An arginine stands at the edge of the binding site on this target, a sigma factor-like helix-turn-helix DNA-binding protein from Coprobacillaceae. Beside its charged tip lies a nonpolar surface of methionines, leucines and isoleucines, bordered by tyrosines. The starting design, a 94-residue minibinder, lays its first helix along that surface, with further contacts from helices 2 and 3.

Target sequence: MDIYRQIVNMGIDQLIDTSSLIQNIKKREMISYMEQCLLHLTQKQKTRIYKYYYQGKTKVSIAKEENVSEGAIRKSLSQSIYQLRKMMYVYLR

Starting binder: EEEEEEEKEKEFIAKLMLQLIYAEIKDILDHLEDIDEVDEDDLEFLEDLFEIAGDIAEEGKDEDSIEQLLRILKIVNAYYDRIIKKIKKKKKKQ

Predicted complex (target, then binder):
């Protein structure tokens, strides 16, 4: 018996059983708000996020493509994620 | 073709949100791991939840996965508050 998976699954079942309209509105608002938050990043930041998180490229590969150090890519991604987390703080609490 | 492009964009947003939530969970666990007074049983439980969160973040691509991670984050936050209270209680009792 996987107690940890039971706890998570029970929580998911309770979310399904509550008023779905309000919960669906909150999820849609969070996704829409994330789209708005991305507009506040520079194009360089957005491109690096897309390459790393969606295309699955390594930080080294991105650095080679852009002719910068891997450390510059690492710092850029960390700063971008930190900015996004701050803008999303209300939903992440 | 255009429907496929819209689906890729939705998938990108979902994956990015999963990473944000996962990073929040990781930061909470990292903070607790730096505190010597934290009960090992509490850390073990949270590390197991973190593993589940990692699986969801790696495999997920939709709103259901986001909801699952947000649920785990709520549990982690509640445990963090409980652990901090336990440490403060022990320090007062000496």
């Amino acid at each position: 018996m996987d107690i940890y998976r039971q706890i998570v699954n029970m929580g998911i079942d309770q979310l399904i059983d509550t008023s779905s309209l309000i919960q669906n509105i909150k999820k849609r608002e969070m996704i829409s708000y994330m789209e708005q938050c991305l507009l506040h990043l520079t194009q360089k930041q957005k491109t690096r996020i897309y390459k790393y998180y969606y295309q699955g490229k390594t930080k080294v590969s991105i650095a080679k493509e852009e002719n910068v150090s891997e450390g510059a890519i690492r710092k850029s991604l960390s700063q971008s994620i930190y900015q996004l987390r701050k803008m999303m703080y209300v939903y992440l609490r | 073709e255009e429907e496929e492009e819209e689906e890729k964009e939705k998938e990108f947003i979902a994956k990015l949100m999963l990473q944000l939530i996962y990073a929040e969970i990781k930061d909470i666990l990292d903070h607790l791991e730096d505190i010597d007074e934290v009960d090992e049983d509490d850390l073990e439980f949270l590390e197991d939840l973190f593993e589940i969160a990692g699986d969801i973040a790696e495999e997920g691509k939709d709103e259901d996965s986001i909801e699952q991670l947000l649920r785990i984050l709520k549990i982690v936050n509640a445990y963090y508050d409980r652990i901090i209270k336990k440490i403060k209680k022990k320090k007062k009792k000496q």

All structures and outcomes here are computed predictions, and none has been tested by experiment. Each variant is made from, and compared with, the best design so far, called the baseline.

## Variant 1: position 13

The binder takes leucine in place of Ile13, a helix 1 residue resting against target Met34 and Glu35. The modelled interaction is essentially unchanged, and the baseline stays. Leucine keeps those neighbors and adds target Ile31, which suggests that either isomer suits this spot and that an extra contact need not bring a gain.

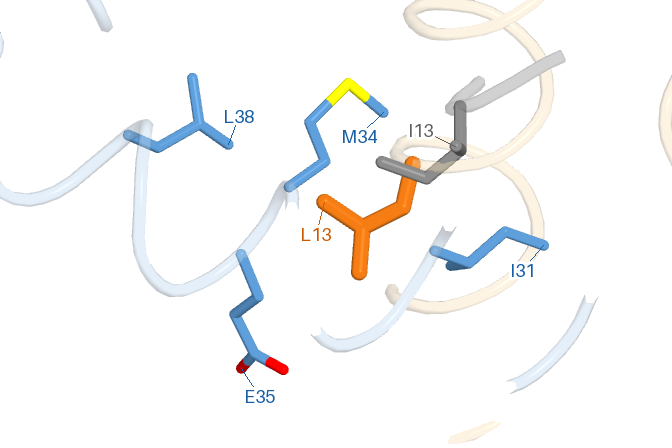
Leucine in place of binder Ile13, with the old side chain gray, the new one orange, and target Ile31, Met34, Glu35 and Leu38 blue. Dashes in these pictures mark polar contacts in a single prediction; the text follows the consensus of the predictions, so the two can differ.

## Variant 2: positions 20, 21 and 71

This variant has aspartate in place of Leu20, valine in place of Ile21 and tyrosine in place of Arg71. Binder Leu20 nestles among target Met34, Ile81, Leu84 and Arg85, while Ile21 grazes target Leu92 and Arg71 has no lasting partner. The modelled interaction gets much weaker, and no reliable binding arrangement emerges. Burying a carboxylate among mostly nonpolar side chains is a likely cause, though the mutations are not tested separately.

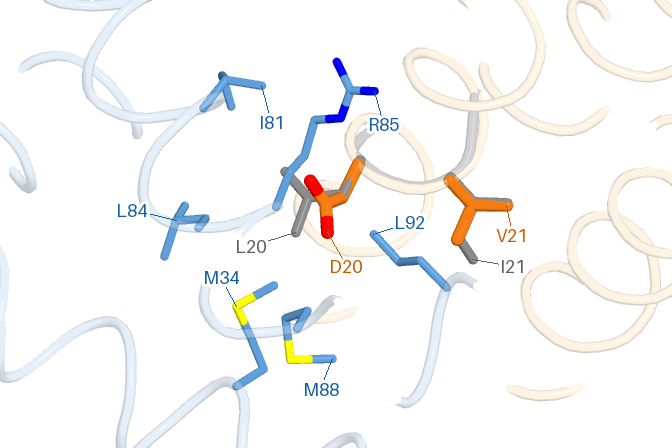
Aspartate and valine in place of binder Leu20 and Ile21, overlaid on the baseline pose near target Met34, Leu84, Arg85 and Leu92.

## Variant 3: position 73

Lysine goes in place of Leu73, which leans from binder helix 3 onto target Leu92. The result is a weaker modelled interaction, with the binder's placement uncertain. A charged amine is probably a poor substitute in a contact between leucines.

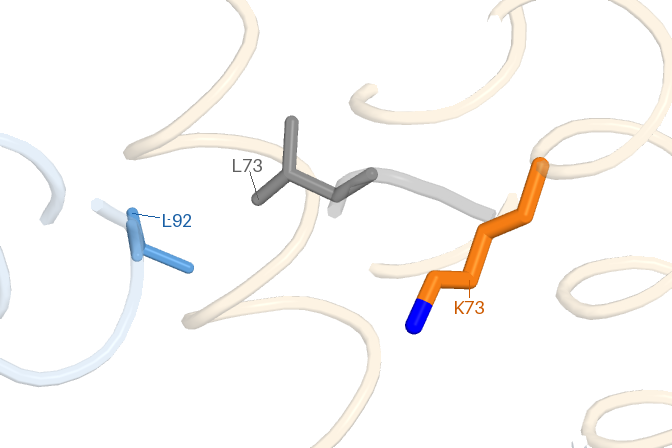
Lysine in place of binder Leu73, overlaid on the baseline pose beside target Leu92.

## Variant 4: position 73

The same contact with target Leu92 is changed by alanine in place of Leu73. The modelled interaction weakens, and the binder finds no well-defined seat. Since alanine carries no charge, the simplest reading of both results is that this position needs nonpolar bulk, whether to meet the target or to support the binder's own fold.

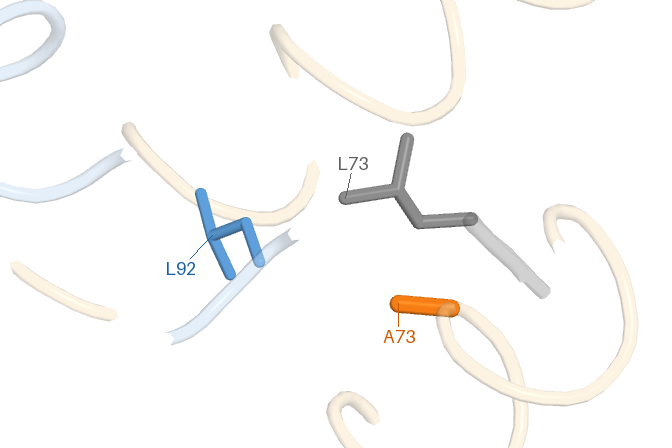
Alanine in place of binder Leu73, with target Leu92.

## Variant 5: positions 21, 73 and 77

The mutations are leucine in place of Ile21, arginine in place of Leu73 and proline in place of Asn77. Of these binder residues, Leu73 presses on target Leu92, the others only brush it, and Asn77 also skims target Arg93. The modelled interaction becomes far weaker, leaving no trustworthy contacts to inspect. Losing Leu73 probably hurts again, and proline, which lacks a backbone NH, may also disrupt helix 3.

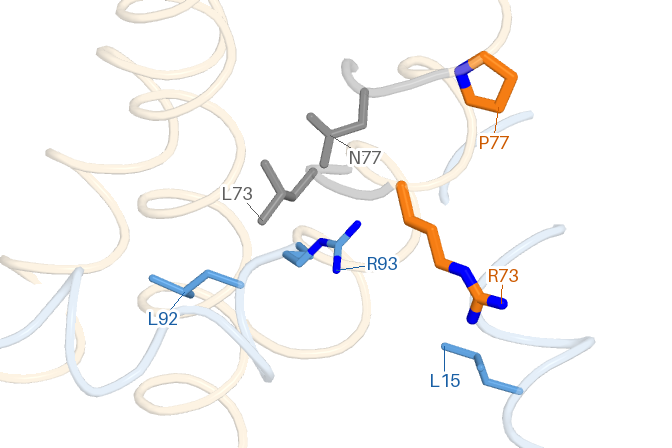
Arginine and proline in place of binder Leu73 and Asn77, overlaid on the baseline pose with target Leu15, Leu92 and Arg93.

## Variant 6: positions 20, 23 and 27

Helix 1 receives tyrosine in place of Leu20, tyrosine in place of Ala23 and tryptophan in place of Asp27. The old residues all meet target Arg85, the aspartate through a salt bridge, and the leucine also fills the neighboring nonpolar patch. A large weakening of the modelled interaction follows, with no dependable pose. Aromatic rings on successive turns may crowd the arginine, which also loses an acidic partner.

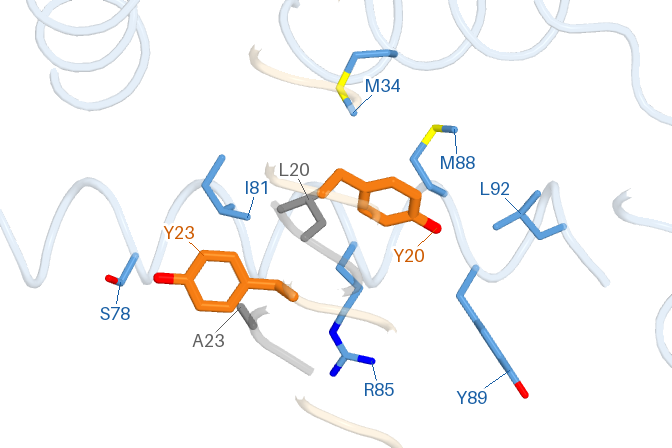
Tyrosines in place of binder Leu20 and Ala23, near target Met34, Ile81, Arg85 and Met88.

## Variant 7: position 20

The only mutation is methionine in place of Leu20, which contacts target Met34, Ile81, Leu84 and Arg85. The modelled interaction gets stronger, and this variant becomes the baseline.

Methionine gives up target Ile81, keeps the other partners and reaches target Met88 and Leu92. Elsewhere, binder Ile66 meets target Lys27, while binder Glu11 leaves target Tyr54. A long, unbranched, nonpolar chain can plausibly follow this surface better than leucine, without the charge of aspartate or the rigid bulk of tyrosine.

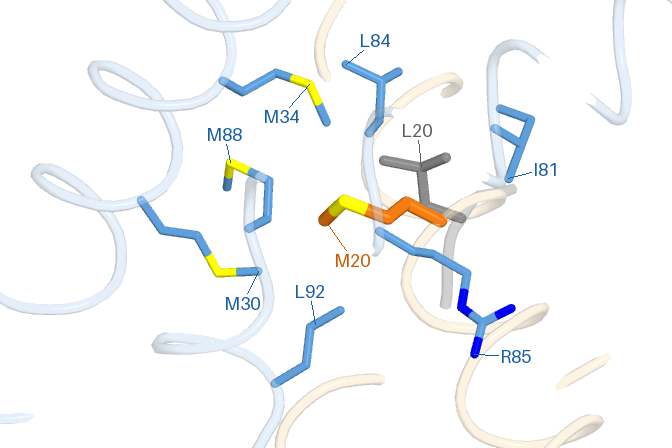
Methionine in place of binder Leu20, among target Met34, Ile81, Leu84, Arg85, Met88 and Leu92.

## Variant 8: positions 13, 48 and 77

The new baseline takes leucine in place of Ile13, arginine in place of Asp48 and arginine in place of Asn77. Binder Ile13 now touches target Glu35, Asp48 has no consistent contact, and Asn77 hydrogen bonds to target Arg93 and the backbone of target Leu92. The modelled interaction comes out weaker, so the mutations are dropped.

Leu13 again adds target Ile31, and Arg48 just reaches target Tyr4. Arg77 bonds to the target backbone at Leu92 and Arg93 while lying against the latter. Leu13 alone is neutral in the starting design, so suspicion falls on the arginines, perhaps through added positive charge beside target Arg93.

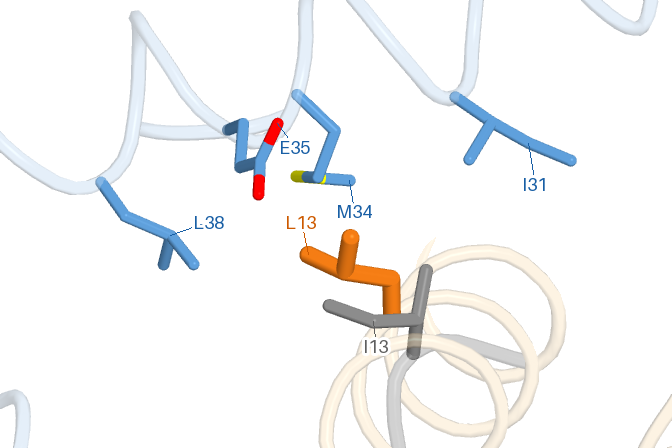
Leucine in place of binder Ile13, near target Ile31, Met34, Glu35 and Leu38.

## Variant 9: positions 23, 24 and 71

Here the binder has glutamine in place of Ala23, threonine in place of Glu24 and lysine in place of Arg71. Ala23 scarcely reaches target Ile81 and Arg85. Glu24 forms a salt bridge with that arginine and touches target Leu92, while Arg71 brushes target Ile16 and Gln23. Together the mutations strengthen the modelled interaction, and all three join Met20 in the baseline.

The pose shifts. Binder Gln23 lies against target Ile81, Tyr82 and Arg85, hydrogen bonding to target Ser78 and Arg85 and to the backbone at Ser78 and Tyr82. Thr24 also hydrogen bonds to the arginine, and Lys71 has no steady partner. Binder Phe12 gains target Leu38, although binder Met17 and Met20 lose some contacts. Glutamine's reach, with an amide that both donates and accepts hydrogen bonds, is an attractive explanation, but its share of the gain is not isolated.

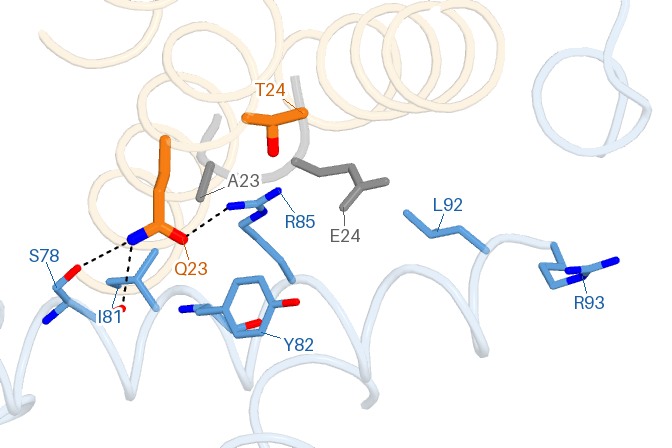
Glutamine and threonine in place of binder Ala23 and Glu24, with target Ser78, Ile81, Tyr82, Arg85 and Leu92.

## Variant 10: positions 23, 67 and 80

Aspartate goes in place of Gln23, aspartate in place of Glu67 and alanine in place of Tyr80. Binder Gln23 holds the network just described, Glu67 pairs with target Lys27, and Tyr80 grazes target Arg85. The modelled interaction is much weaker.

In a shifted pose, Asp23 offers only a hydrogen bond from its own backbone to target Arg85. Asp67 preserves the salt bridge, and Ala80 lightly touches target Ile16. Aspartate seems too short to stand in for glutamine, even with a positive charge nearby, though the other mutations may contribute.

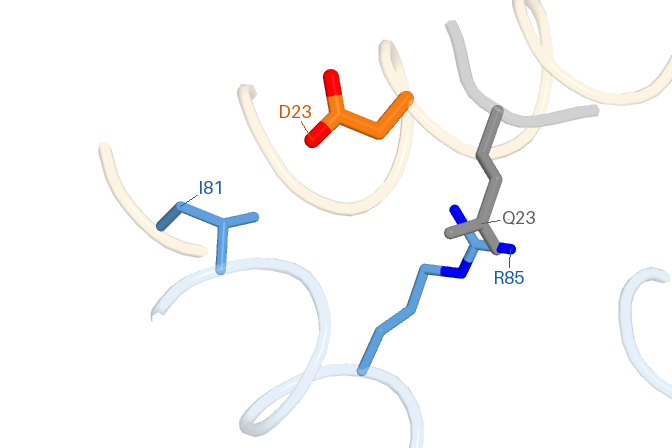
Aspartate in place of binder Gln23 near target Ile81 and Arg85, with the old binder overlaid on the new pose.

## Variant 11: positions 16, 24 and 63

This variant combines isoleucine in place of Leu16, tryptophan in place of Thr24 and tryptophan in place of Glu63. Binder Leu16 is surrounded by target Met34, Leu38, Ile49, Tyr53 and Leu84. Thr24 bonds to target Arg85, and Glu63 rests on target Lys27. The modelled interaction weakens sharply, and the binder cannot be placed with confidence. Isoleucine branches closer to the backbone and may fit the pocket poorly, but either tryptophan could also obstruct the interface.

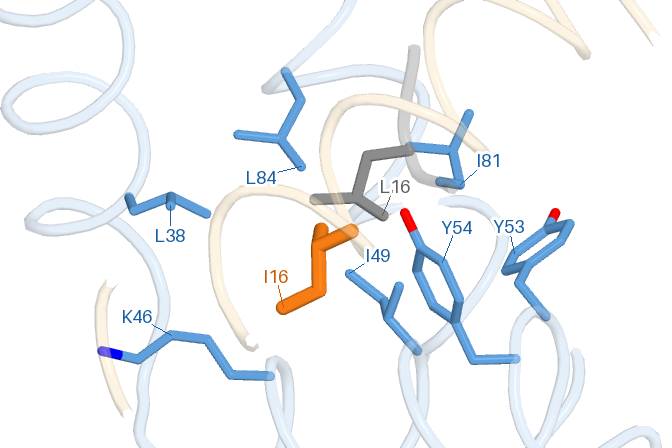
Isoleucine in place of binder Leu16, near target Leu38, Ile49, Tyr53 and Leu84.

## Variant 12: positions 16, 63 and 80

The binder gets phenylalanine in place of Leu16, aspartate in place of Glu63 and glutamate in place of Tyr80. The old side chains respectively fill the nonpolar pocket, touch target Lys27 and skim target Arg85. Far weaker modelled binding results, without a settled pose. A phenyl ring may overfill the pocket. Both replacements of Leu16 are consistent with a tight shape requirement, although neither is made alone.

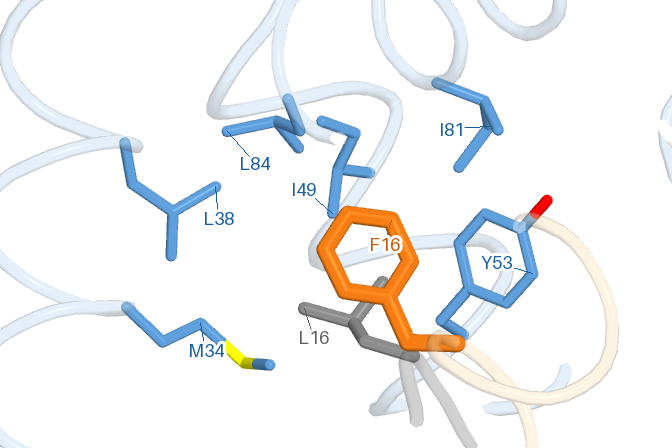
Phenylalanine in place of binder Leu16, among target Met34, Leu38, Ile49, Tyr53, Ile81 and Leu84.

## Variant 13: position 49

Helix 2 takes tyrosine in place of Leu49, which makes no persistent contact with the target. The modelled interaction gets weaker. Tyrosine finds no regular partner either, yet the pose shifts: binder Gln23 loses its hydrogen bond to target Arg85, and binder Leu70 leaves target Met30 and Leu92. The effect looks indirect, perhaps because the larger ring alters how the binder's helices fit together.

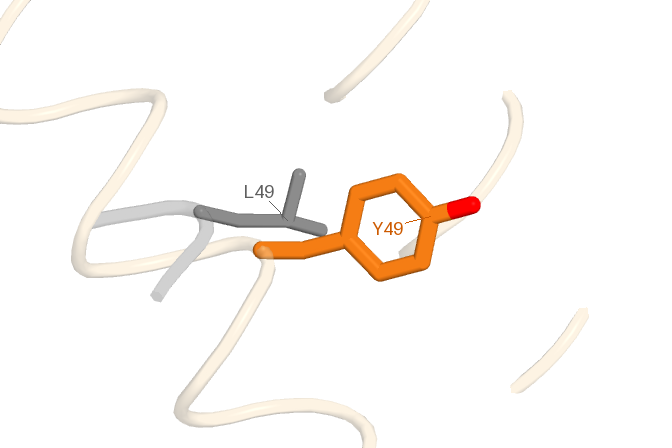
Tyrosine in place of binder Leu49, with the old binder overlaid on the new pose and no target residue near enough to draw.

## Variant 14: position 68

Tyrosine goes in place of Gln68, a binder residue in helix 3 with no steady target partner. The strength of the modelled interaction stays about level, and the mutation is not kept. The ring does settle against target Tyr4, but this contact outside the main site apparently adds little.

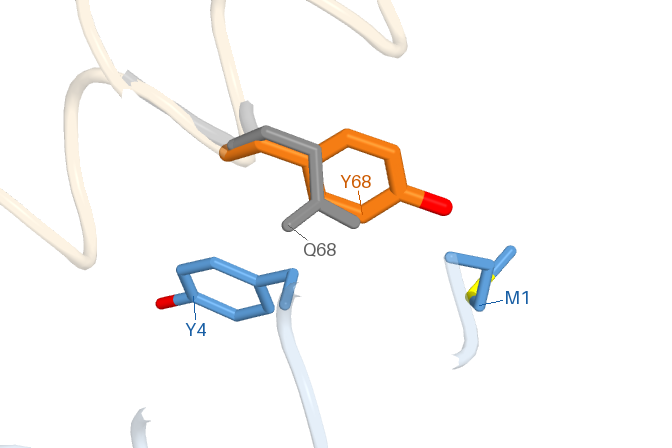
Tyrosine in place of binder Gln68, near target Met1 and Tyr4.

## Variant 15: position 23

The binder carries tryptophan in place of Gln23, the residue engaging target Ser78, Ile81, Tyr82 and Arg85. This weakens the modelled interaction. Despite its size, tryptophan only grazes target Ile81 and Arg85, and the glutamine's hydrogen bonds are gone. Taken with the alanine and aspartate designs, this single mutation suggests that the position rewards flexible reach and hydrogen bonding more than bulk.

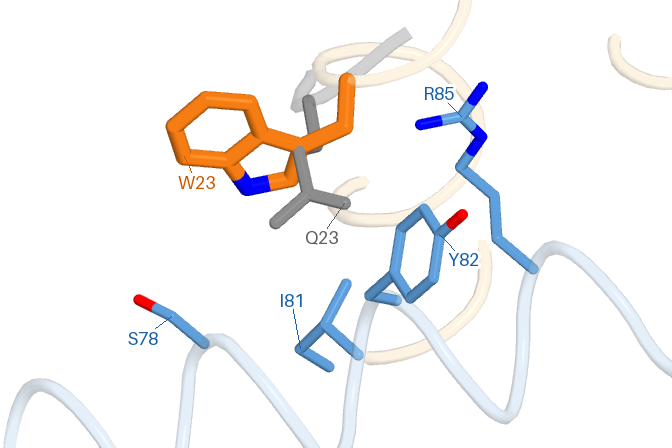
Tryptophan in place of binder Gln23, beside target Ser78, Ile81, Tyr82 and Arg85.

## Variant 16: positions 45, 66 and 74

The mutations are leucine in place of Phe45, valine in place of Ile66 and valine in place of Lys74. Binder Phe45 has no stable target contact in the baseline, Ile66 sits on target Met30 and Ile31, and Lys74 lies along target Leu92. The modelled interaction loses a great deal of strength, and its geometry becomes uncertain. The valines shorten contacting side chains and have modest helix propensity, so they may loosen helix 3. An effect of Leu45 cannot be excluded.

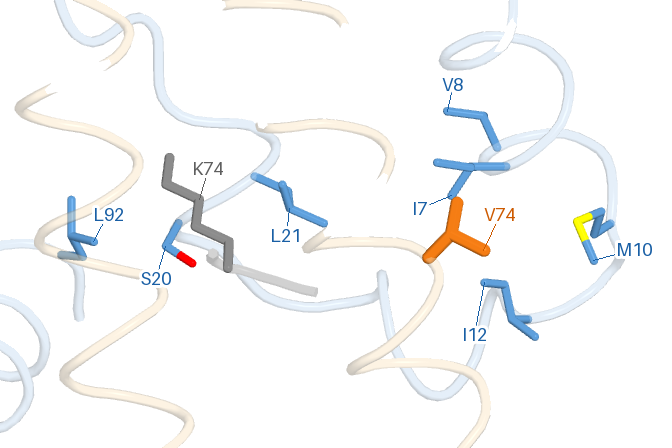
Valine in place of binder Lys74, overlaid on the baseline pose with target residues including Ile7, Met10, Ile12 and Leu92.

## Variant 17: position 15

Valine goes in place of Lys15, which runs from binder helix 1 alongside target Tyr53 and hydrogen bonds to its backbone. With this one mutation the modelled interaction gets much weaker. Valine still touches the tyrosine, but the hydrogen bond disappears and the binder adopts a different pose. Lysine's long chain and terminal amine probably help hold the helix in register.

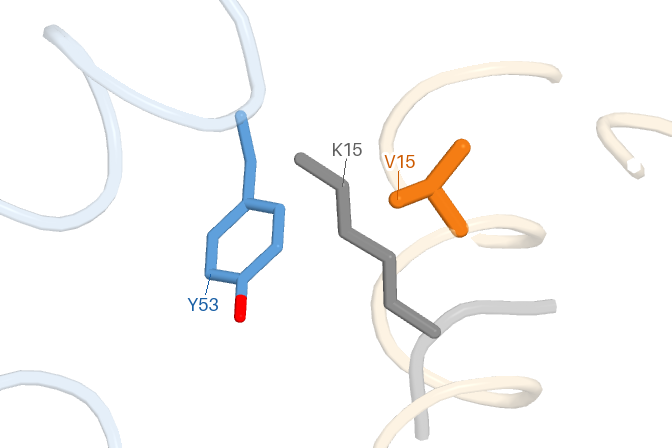
Valine in place of binder Lys15 beside target Tyr53, with the old binder overlaid on the new pose.

## Variant 18: positions 13, 17 and 45

This variant has serine in place of Ile13, isoleucine in place of Met17 and tyrosine in place of Phe45. Binder Ile13 touches target Met34, Met17 touches target Met30, and Phe45 lacks a regular partner. Little changes in the strength of the modelled interaction, so the baseline stands.

Ser13 hardly reaches target Met34, but Ile17 now covers it, and Tyr45 meets target Tyr4 and Val8. Meanwhile binder Ile66 leaves target Met30, and binder Lys74 leaves target Leu92. The gains and losses may simply cancel.

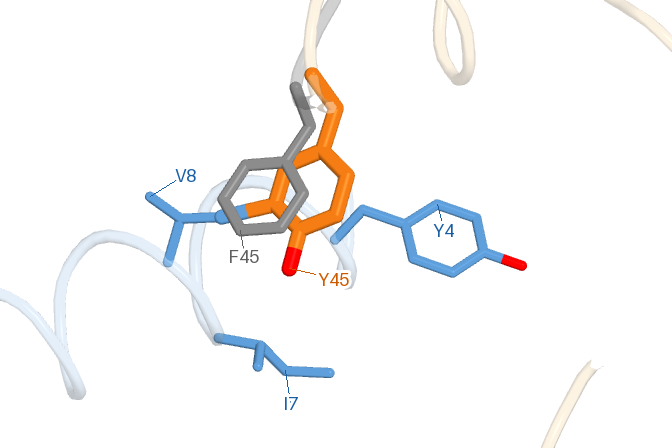
Tyrosine in place of binder Phe45 near target Tyr4, Ile7 and Val8, with the old binder overlaid on the new pose.

## The resulting design

The best design is variant 9, with methionine in place of Leu20, glutamine in place of Ala23, threonine in place of Glu24 and lysine in place of Arg71. Its modelled interaction is much stronger than that of the starting binder, and its interface is predicted with confidence.

Final binder: EEEEEEEKEKEFIAKLMLQMIYQTIKDILDHLEDIDEVDEDDLEFLEDLFEIAGDIAEEGKDEDSIEQLLKILKIVNAYYDRIIKKIKKKKKKQ

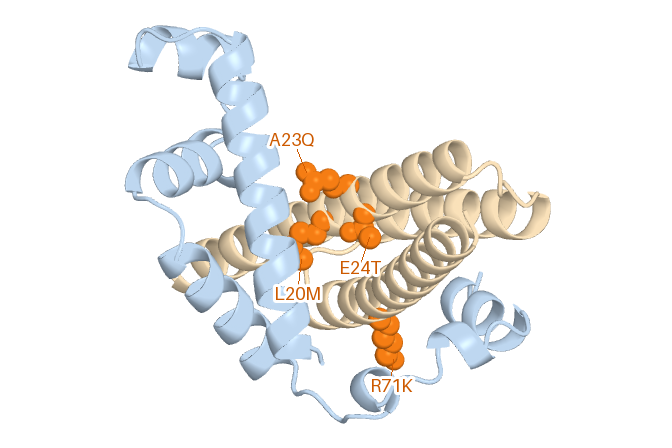
The whole final complex, with the target pale blue, the binder pale orange and the side chains that differ from the start as orange spheres.

## What this target wants

The predictions favor a first helix with a nonpolar center and polar anchors on either side. Binder Phe12 and Leu16 cover the surface around target Leu38, Ile49 and Tyr53, and flexible Met20 spans target Met34, Leu84 and Met88. On one side, binder Lys15 bonds to the backbone of target Tyr53. On the other, binder Gln23 reaches target Ser78 and Tyr82 and joins binder Thr24 and Asp27 around target Arg85.

From helix 3, the predictions favor leucine at position 73 against target Leu92. Binder Ile66 and Leu70 add nonpolar cover over target Met30, and binder Asp64 and Glu67 pair with target Lys27. Binder positions 13 and 68 appear more forgiving.

The clearest mutations to avoid, each predicted to weaken binding alone, are valine at binder position 15, tryptophan at 23, tyrosine at 49, and lysine or alanine at 73. Combined mutations also argue, less directly, against reshaping Leu16, placing charge or a ring at 20, shortening Gln23, and introducing proline or trimming the contacting side chains in helix 3.